Scientist: The target is a thioesterase domain-containing protein.

Target sequence: MFIASYISQAETALSNFWRTRPLVDDEPIYIARKASCSLHRPLRYDDLARFSVSVNKIGGKSIGFVVAVETGNELAAEVEILWLAVRGDEHDPAPLPEDTRDWLYKYLA

Starting minibinder: HPAFPDAEIRIDRDGTIRIRFSFVVGSVGLLDPLRTIAAYLDRLLAEDPDLARRTITFTVFVEEEDDRRYLYVEIEIRN

Computed backbone of the complex, before any changes:
Amino acid sequence: MFIASYISQAETALSNFWRTRPLVDDEPIYIARKASCSLHRPLRYDDLARFSVSVNKIGGKSIGFVVAVETGNELAAEVEILWLAVRGDEHDPAPLPEDTRDWLYKYLA
Amino acid sequence: HPAFPDAEIRIDRDGTIRIRFSFVVGSVGLLDPLRTIAAYLDRLLAEDPDLARRTITFTVFVEEEDDRRYLYVEIEIRN
């Protein structure tokens, strides 16, 4: 499962990145709204892969991430993930906290 | 394929194959479905090396219609 393994590792990379954000009181819940994976090169089991996270969209209520998967000096795959910030039992869209937004701009590609 | 009963398949003029299908879901995250599609693609590519040479993009997203949540899967296979 080479493709599925890269998606799992990309999820871990995003989770690790997200844990470094500033603490915010009364933070919204984030749900994935759209996710895509682009495969540019054949994946090999024994290739070393580097996973890097960047932000490609900062909306009023949404965050777009890209996890780049590199083997050697070449881009092998990209995983794009779009989050929507929500609140309440109905998951109503909610604005990003100001401190979260300010932090995200530091990583905007 | 029996796992994707209502798949829509289109072939663009440049030979790009586009596959779209959907099914009703609860309020679950998208990464589990994305991994499931990836596992099916891993098996498909092992059986057809010519497909493995192409650029493949697969996208999962949620739409709400008539108080139901639909999970859409789009697969694009470029020449």

Every structure and outcome here comes from a computed prediction, not from laboratory measurement.

What does V60D do in the first round?

Colleague: It is predicted to diminish binding sharply. Val60, on binder strand 3, forms a backbone hydrogen bond with target Ala35. With aspartate, no reliable complex emerges, perhaps because a charge is costly to bury where the strands pair.

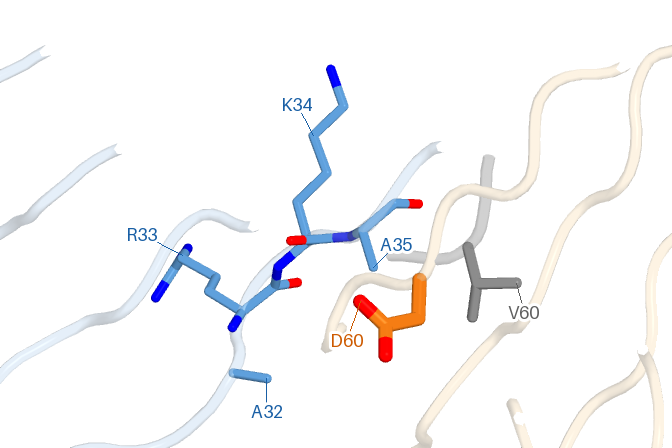
V60D beside target Ala32 to Ala35, with the old side chain gray, the new one orange and target residues blue. Throughout, dashed lines are the polar contacts of just the one model drawn; some don't hold up in repeat predictions, and the text doesn't count them.

Scientist: What about F58Q on the same strand?

Colleague: A large loss of binding is predicted. Phe58 lies against target Ile3, Ile7, Cys37 and Leu39, and pairs with the Cys37 backbone. Glutamine leaves the placement uncertain, which suggests this greasy patch needs a nonpolar partner.

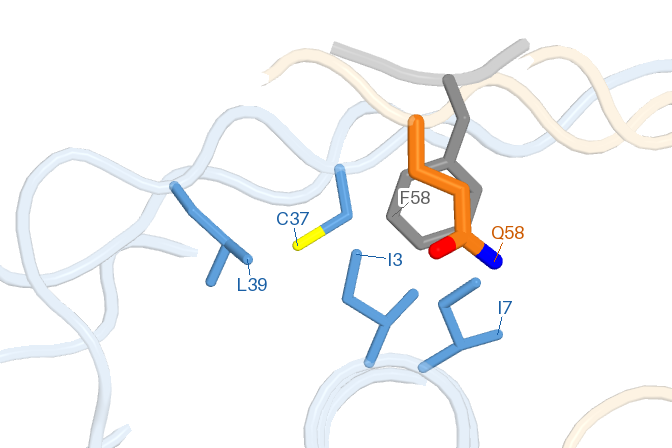
F58Q with target Ile3, Ile7, Cys37 and Leu39.

Scientist: And glutamine further back along the strand, I56Q?

Colleague: That is also predicted to diminish binding greatly. Ile56 pairs with target Leu39 through the backbone, and the variant has no dependable docking. Glutamine could make the same bond, so isoleucine's side chain may be steadying the strand.

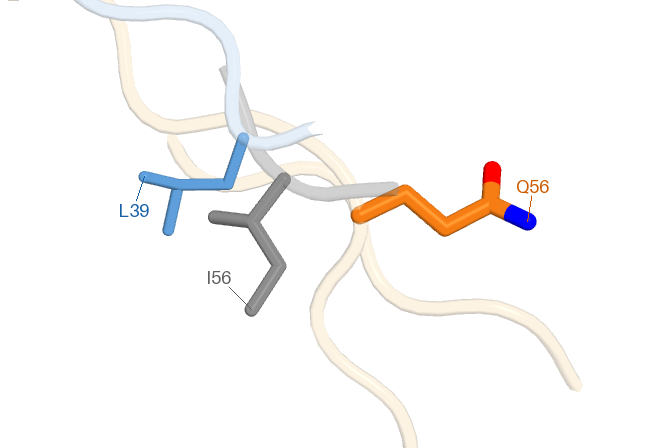
I56Q near target Leu39.

Scientist: How does I56F fare?

Colleague: Predicted binding diminishes, though less severely. The pairing with target Leu39 again gives way to an uncertain arrangement. Being nonpolar seems insufficient here, and isoleucine's compact, branched shape may matter too.

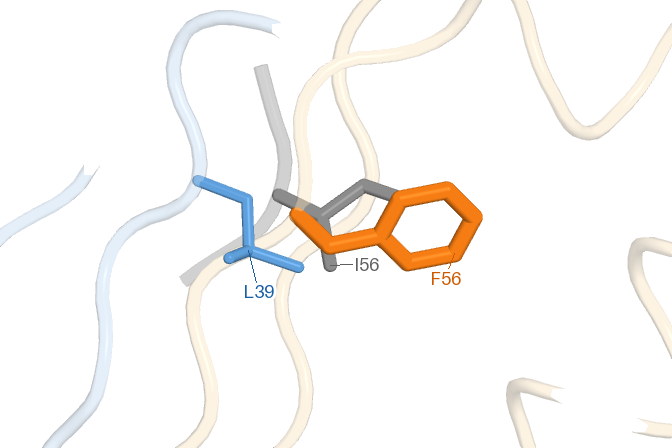
I56F near target Leu39.

Scientist: What happens with L30Y, in binder helix 1?

Colleague: The substitution is predicted to diminish binding. Leu30 rests on target Ala32, Arg33 and Lys34, whereas tyrosine touches Ala32 and Ala35. Binder Leu34 also loses target Ala35, and binder Arg35 loses target Ile7, so the ring may be nudging the helix aside.

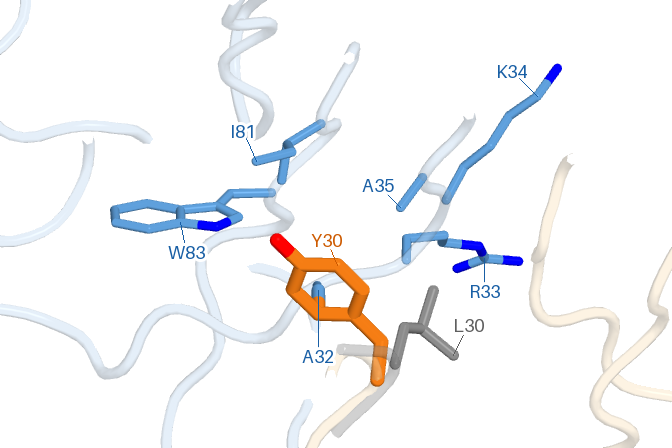
L30Y with target Ala32 to Ala35, Ile81 and Trp83.

Scientist: Back on the strand, what about V60L?

Colleague: Predicted binding is essentially unchanged, so the starting design remains the running best. Leucine keeps valine's backbone bond to target Ala35. A modestly larger aliphatic side chain appears to fit.

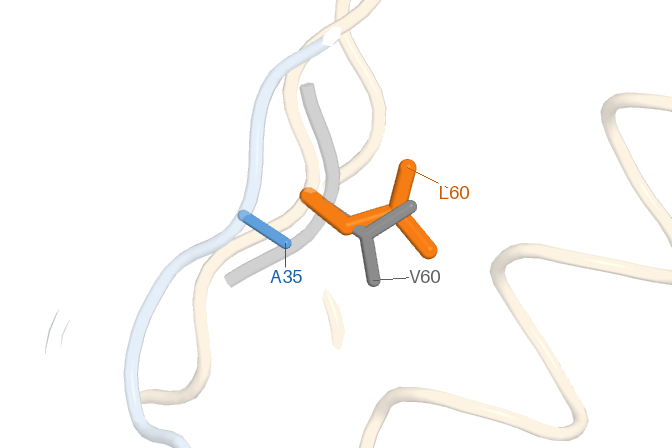
V60L beside target Ala35.

Scientist: And V60W?

Colleague: Tryptophan is predicted to diminish binding heavily. The complex is no longer well defined, leaving the bond to target Ala35 in doubt. Together with aspartate and leucine, this points to a nonpolar site with limited room.

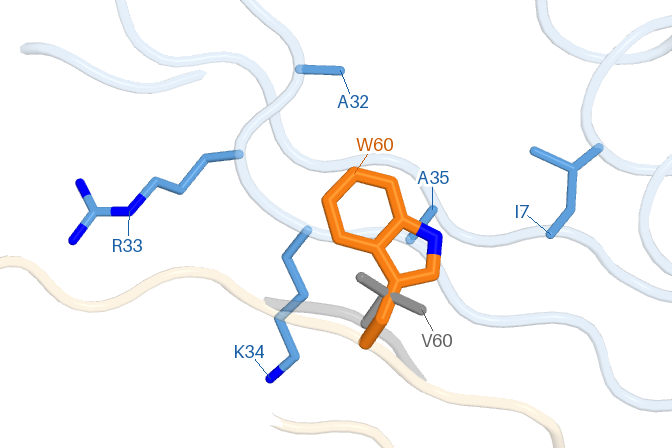
V60W with target Ile7 and Ala32 to Ala35.

Scientist: What does T55R do?

Colleague: It is predicted to boost binding and joins the running best. Thr55, on binder strand 3, only grazes target Leu39 and His40, and arginine just brushes Leu39. Binder Val60 now packs against target Ala35, but arginine's own contacts don't explain the gain.

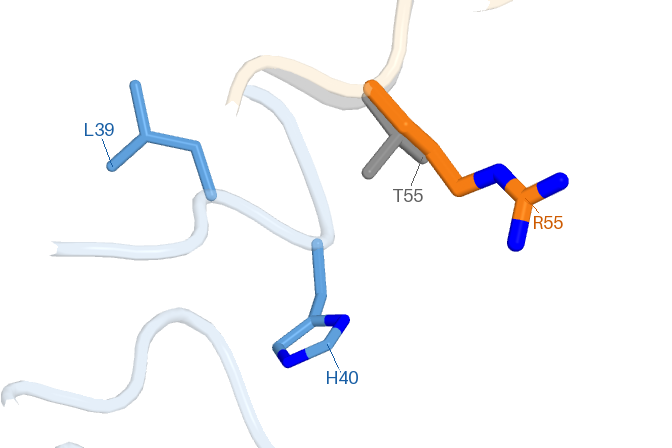
T55R near target Leu39 and His40.

Scientist: With Arg55 in place, how does I56E do?

Colleague: Predicted binding diminishes steeply. Where isoleucine pairs with target Leu39, glutamate yields no trustworthy complex. Both polar replacements fare worse than phenylalanine, consistent with a preference for hydrophobic side chains here.

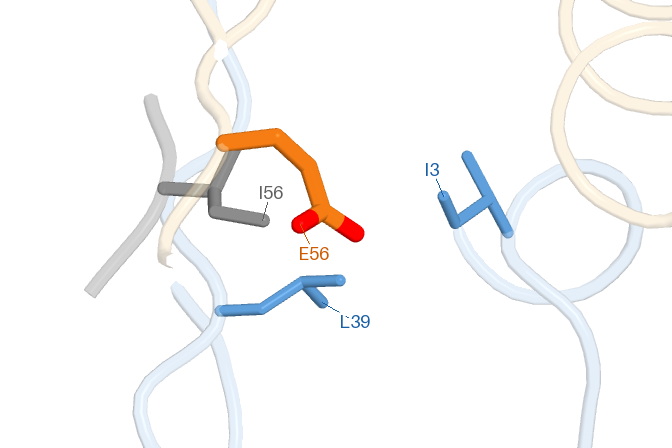
I56E with target Ile3 and Leu39.

Scientist: What about T59H?

Colleague: It is predicted to diminish binding markedly. Binder Thr59 sits against target Lys34 and Ser36, while the histidine variant cannot be placed with confidence. Threonine's small, branched side chain favors strands and may fit these neighbors better than a ring.

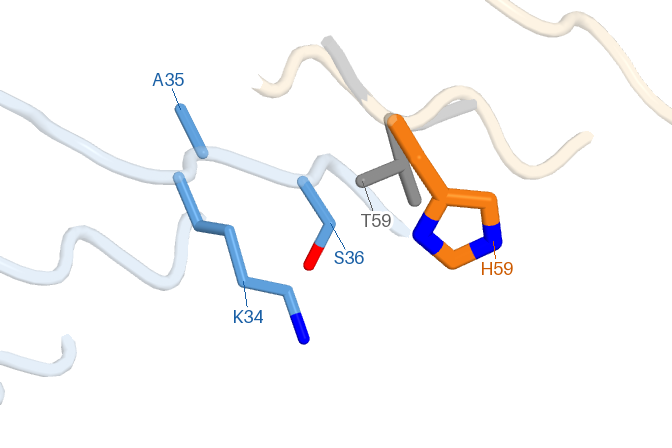
T59H with target Lys34, Ala35 and Ser36.

Scientist: And V62P, further along the strand?

Colleague: Proline is predicted to diminish binding. Val62 makes a backbone hydrogen bond with target Arg33, but proline only touches that residue. Its missing amide hydrogen is a likely cause. Binder Ile56 gains packing on target Leu39, while binder Val60 loses its packing on target Ala35.

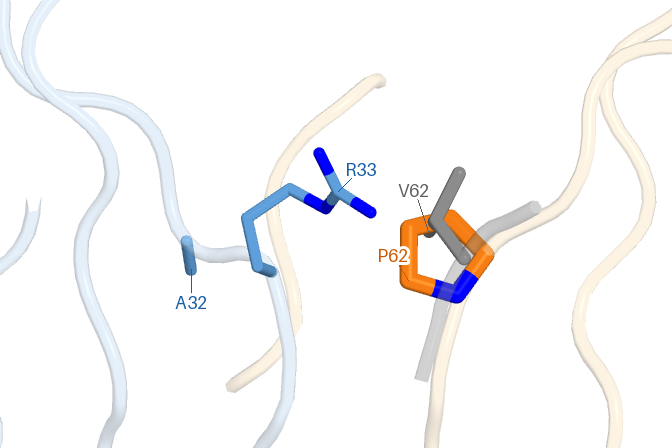
V62P beside target Ala32 and Arg33.

Scientist: What does this round's F58W bring?

Colleague: A large drop in predicted binding. Phenylalanine's fit against target Ile3, Ile7, Cys37 and Leu39 gives way to an unresolved placement. The double ring is probably too bulky for that space.

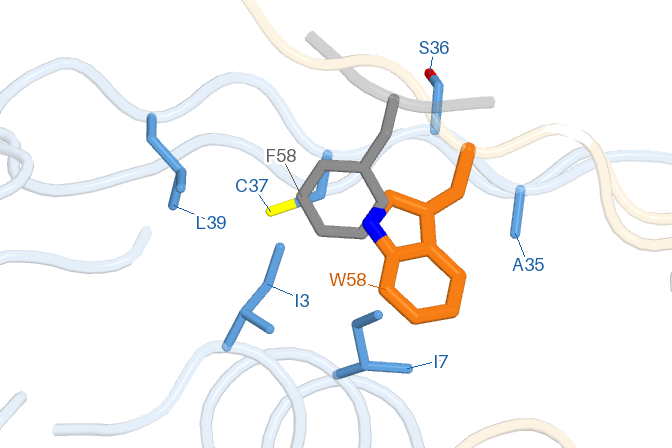
F58W with target Ile3, Ile7, Ala35 to Cys37 and Leu39.

Scientist: Returning to the helix, how about L31M?

Colleague: Methionine is predicted to boost binding, so the running best now carries T55R+L31M. Leu31 touches target Glu11, and Met31 keeps that contact while reaching target Ile81. Its longer, flexible chain plausibly picks up hydrophobic surface that leucine misses.

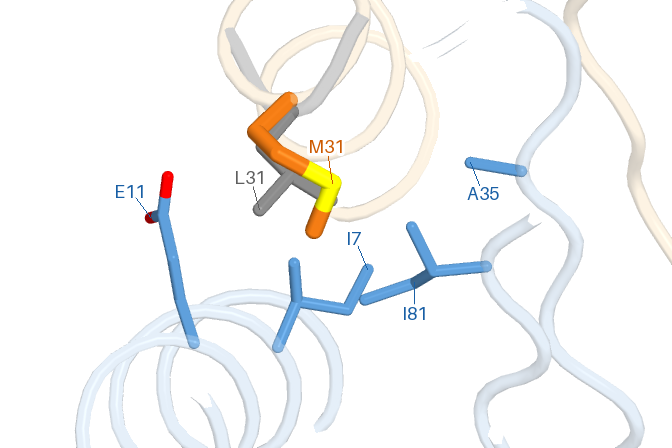
L31M with target Ile7, Glu11, Ala35 and Ile81.

Scientist: And A38L on that helix?

Colleague: It is predicted to diminish binding substantially. Ala38 nestles against target Ile3 and Ala4, while leucine meets Ala4 and Ile7. Binder Leu41 picks up target Ile3, but binder Met31 loses target Ile81, and binder Leu34 loses target Ile7 and Ala35. The extra bulk seems to wedge the helices apart.

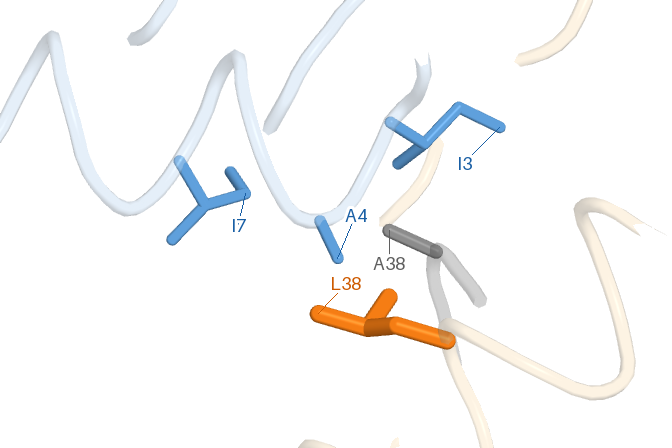
A38L against target Ile3, Ala4 and Ile7.

Scientist: What happens with L30F?

Colleague: Predicted binding diminishes sharply. Phenylalanine keeps leucine's contacts with target Ala32, Arg33 and Lys34 and adds Ala35. However, binder Leu34 and Val60 both lose their packing on Ala35, and binder Met31 loses target Ile81. As with tyrosine, the ring appears to gain contact at its neighbors' expense.

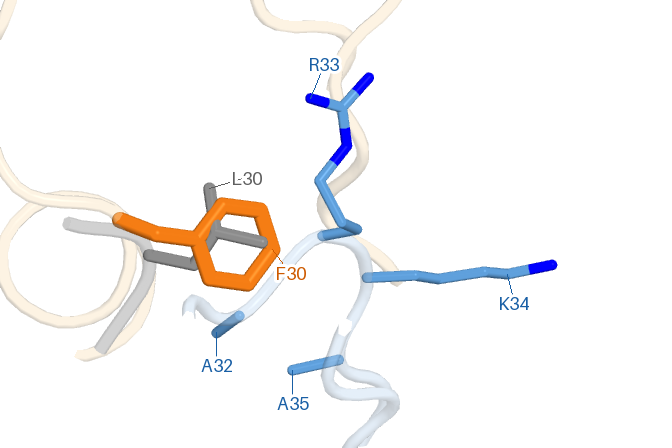
L30F with target Ala32 to Ala35.

Scientist: And L30V?

Colleague: This one is predicted to boost binding and is carried into the running best. Valine keeps leucine's contacts, adds target Ala35 and forms a backbone hydrogen bond with target Ala32. Binder Val28 gains target Ile31 and binder Met31 gains Ala32, although binder Val60 stops packing on Ala35. The smaller side chain probably lets the helix settle closer than leucine or either ring allows.

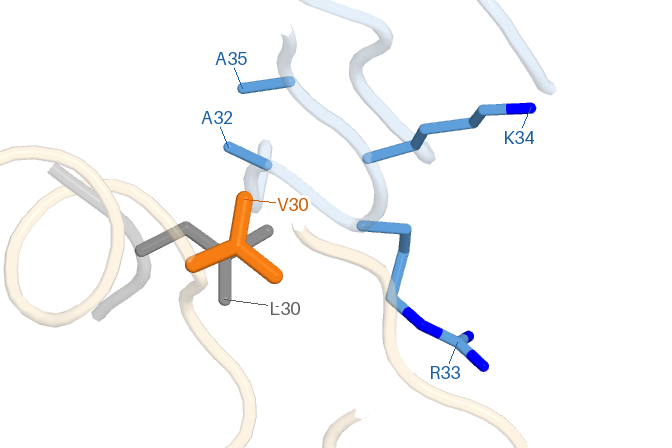
L30V with target Ala32 to Ala35.

Scientist: How does F58I compare with that design?

Colleague: Predicted binding holds about level, and Phe58 stays. Isoleucine keeps the backbone bond to target Cys37 but gives up packing on Ile3, Ile7 and Cys37. Binder Val28, Met31 and Arg35 gain target His91, Ala35 and Ser8, respectively, while binder Leu34 loses target Ala35 and binder Thr59 loses target Lys34. These shifts may balance out. Given glutamine and tryptophan, the requirement seems to be a moderately sized hydrophobic residue, aromatic or not.

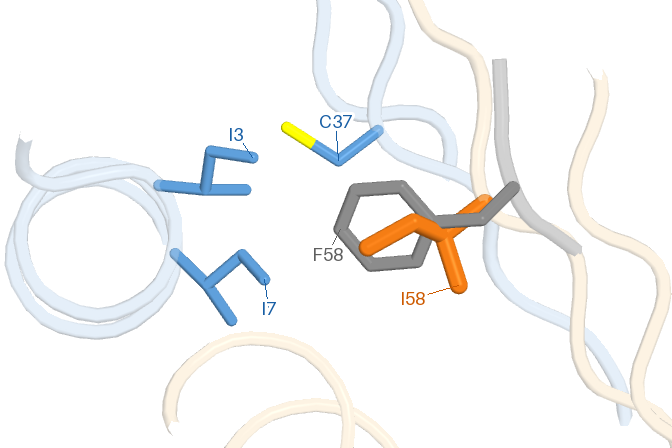
F58I with target Ile3, Ile7 and Cys37.

Scientist: What about Y70H?

Colleague: No appreciable change in binding is predicted, and it isn't kept. At this position on binder strand 4, neither tyrosine nor histidine makes lasting contact with the target.

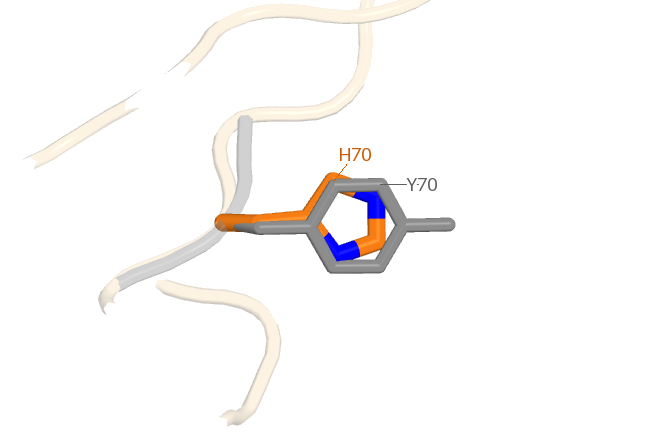
Y70H, with no target residue close enough to be drawn.

Scientist: And T57H?

Colleague: It leaves predicted binding much the same, so Thr57 is retained. Histidine preserves threonine's hydrogen bond to target Ser38 but loses the packing there, while binder Ile56 gains packing on target Leu39. Either polar side chain seems able to serve the serine.

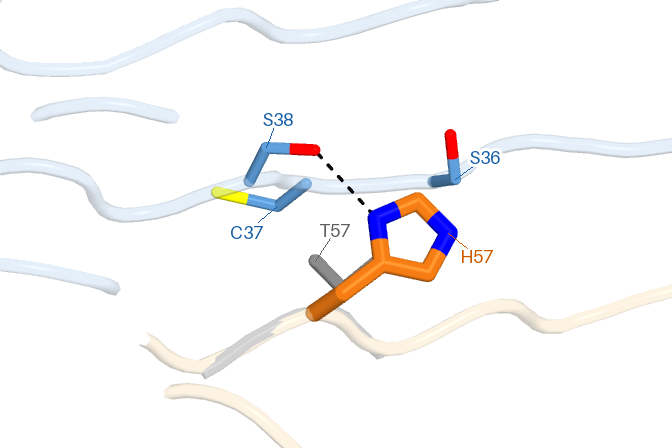
T57H with target Ser36, Cys37 and Ser38.

Scientist: Which design comes out best overall?

Colleague: The one with T55R+L31M+L30V. It is predicted to bind far better than the start, with a confidently modelled interface.

Final sequence: HPAFPDAEIRIDRDGTIRIRFSFVVGSVGVMDPLRTIAAYLDRLLAEDPDLARRRITFTVFVEEEDDRRYLYVEIEIRN

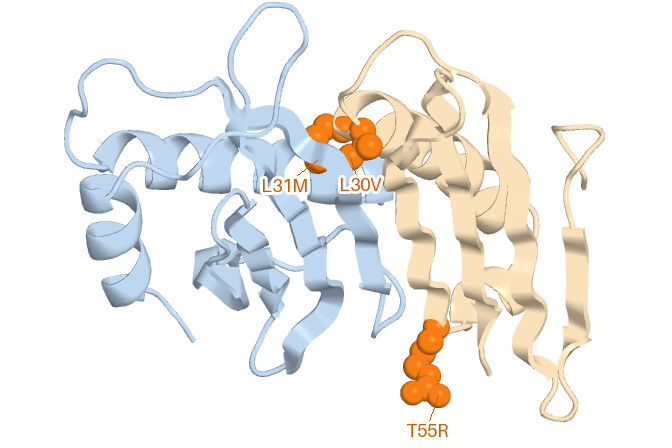
The whole final complex, with the target pale blue, the binder pale orange and side chains differing from the start as orange spheres.

Scientist: So what does this target want from a binder?

Colleague: The predictions favor a strand paired with the target's Arg33 to Leu39 stretch, and a helix fitted closely alongside.

On the binder strand, positions 56, 58, 60 and 62 carry the backbone hydrogen bonds. The preferred side chains are isoleucine at 56, phenylalanine or isoleucine at 58, and valine or leucine at 60, with valine preserving the pairing at 62. Position 57 accepts threonine or histidine opposite target Ser38, while 59 favors threonine. Arginine is favored at 55, for unclear reasons.

On the binder helix, the predictions favor compact residues, valine at 30 and alanine at 38, with methionine at 31 reaching target Ile81. Binder Leu34 covers target Ile7 and Ala35, binder Arg35 forms a salt bridge with target Glu11, and binder Asp42 hydrogen-bonds to the backbone of target Ile3 and Ala4, though no substitution tests these directly.

The predictions argue against polar or charged replacements at 56, 58 and 60, tryptophan at 58 or 60, rings at 30, 56 or 59, extra bulk at 38, and proline at 62.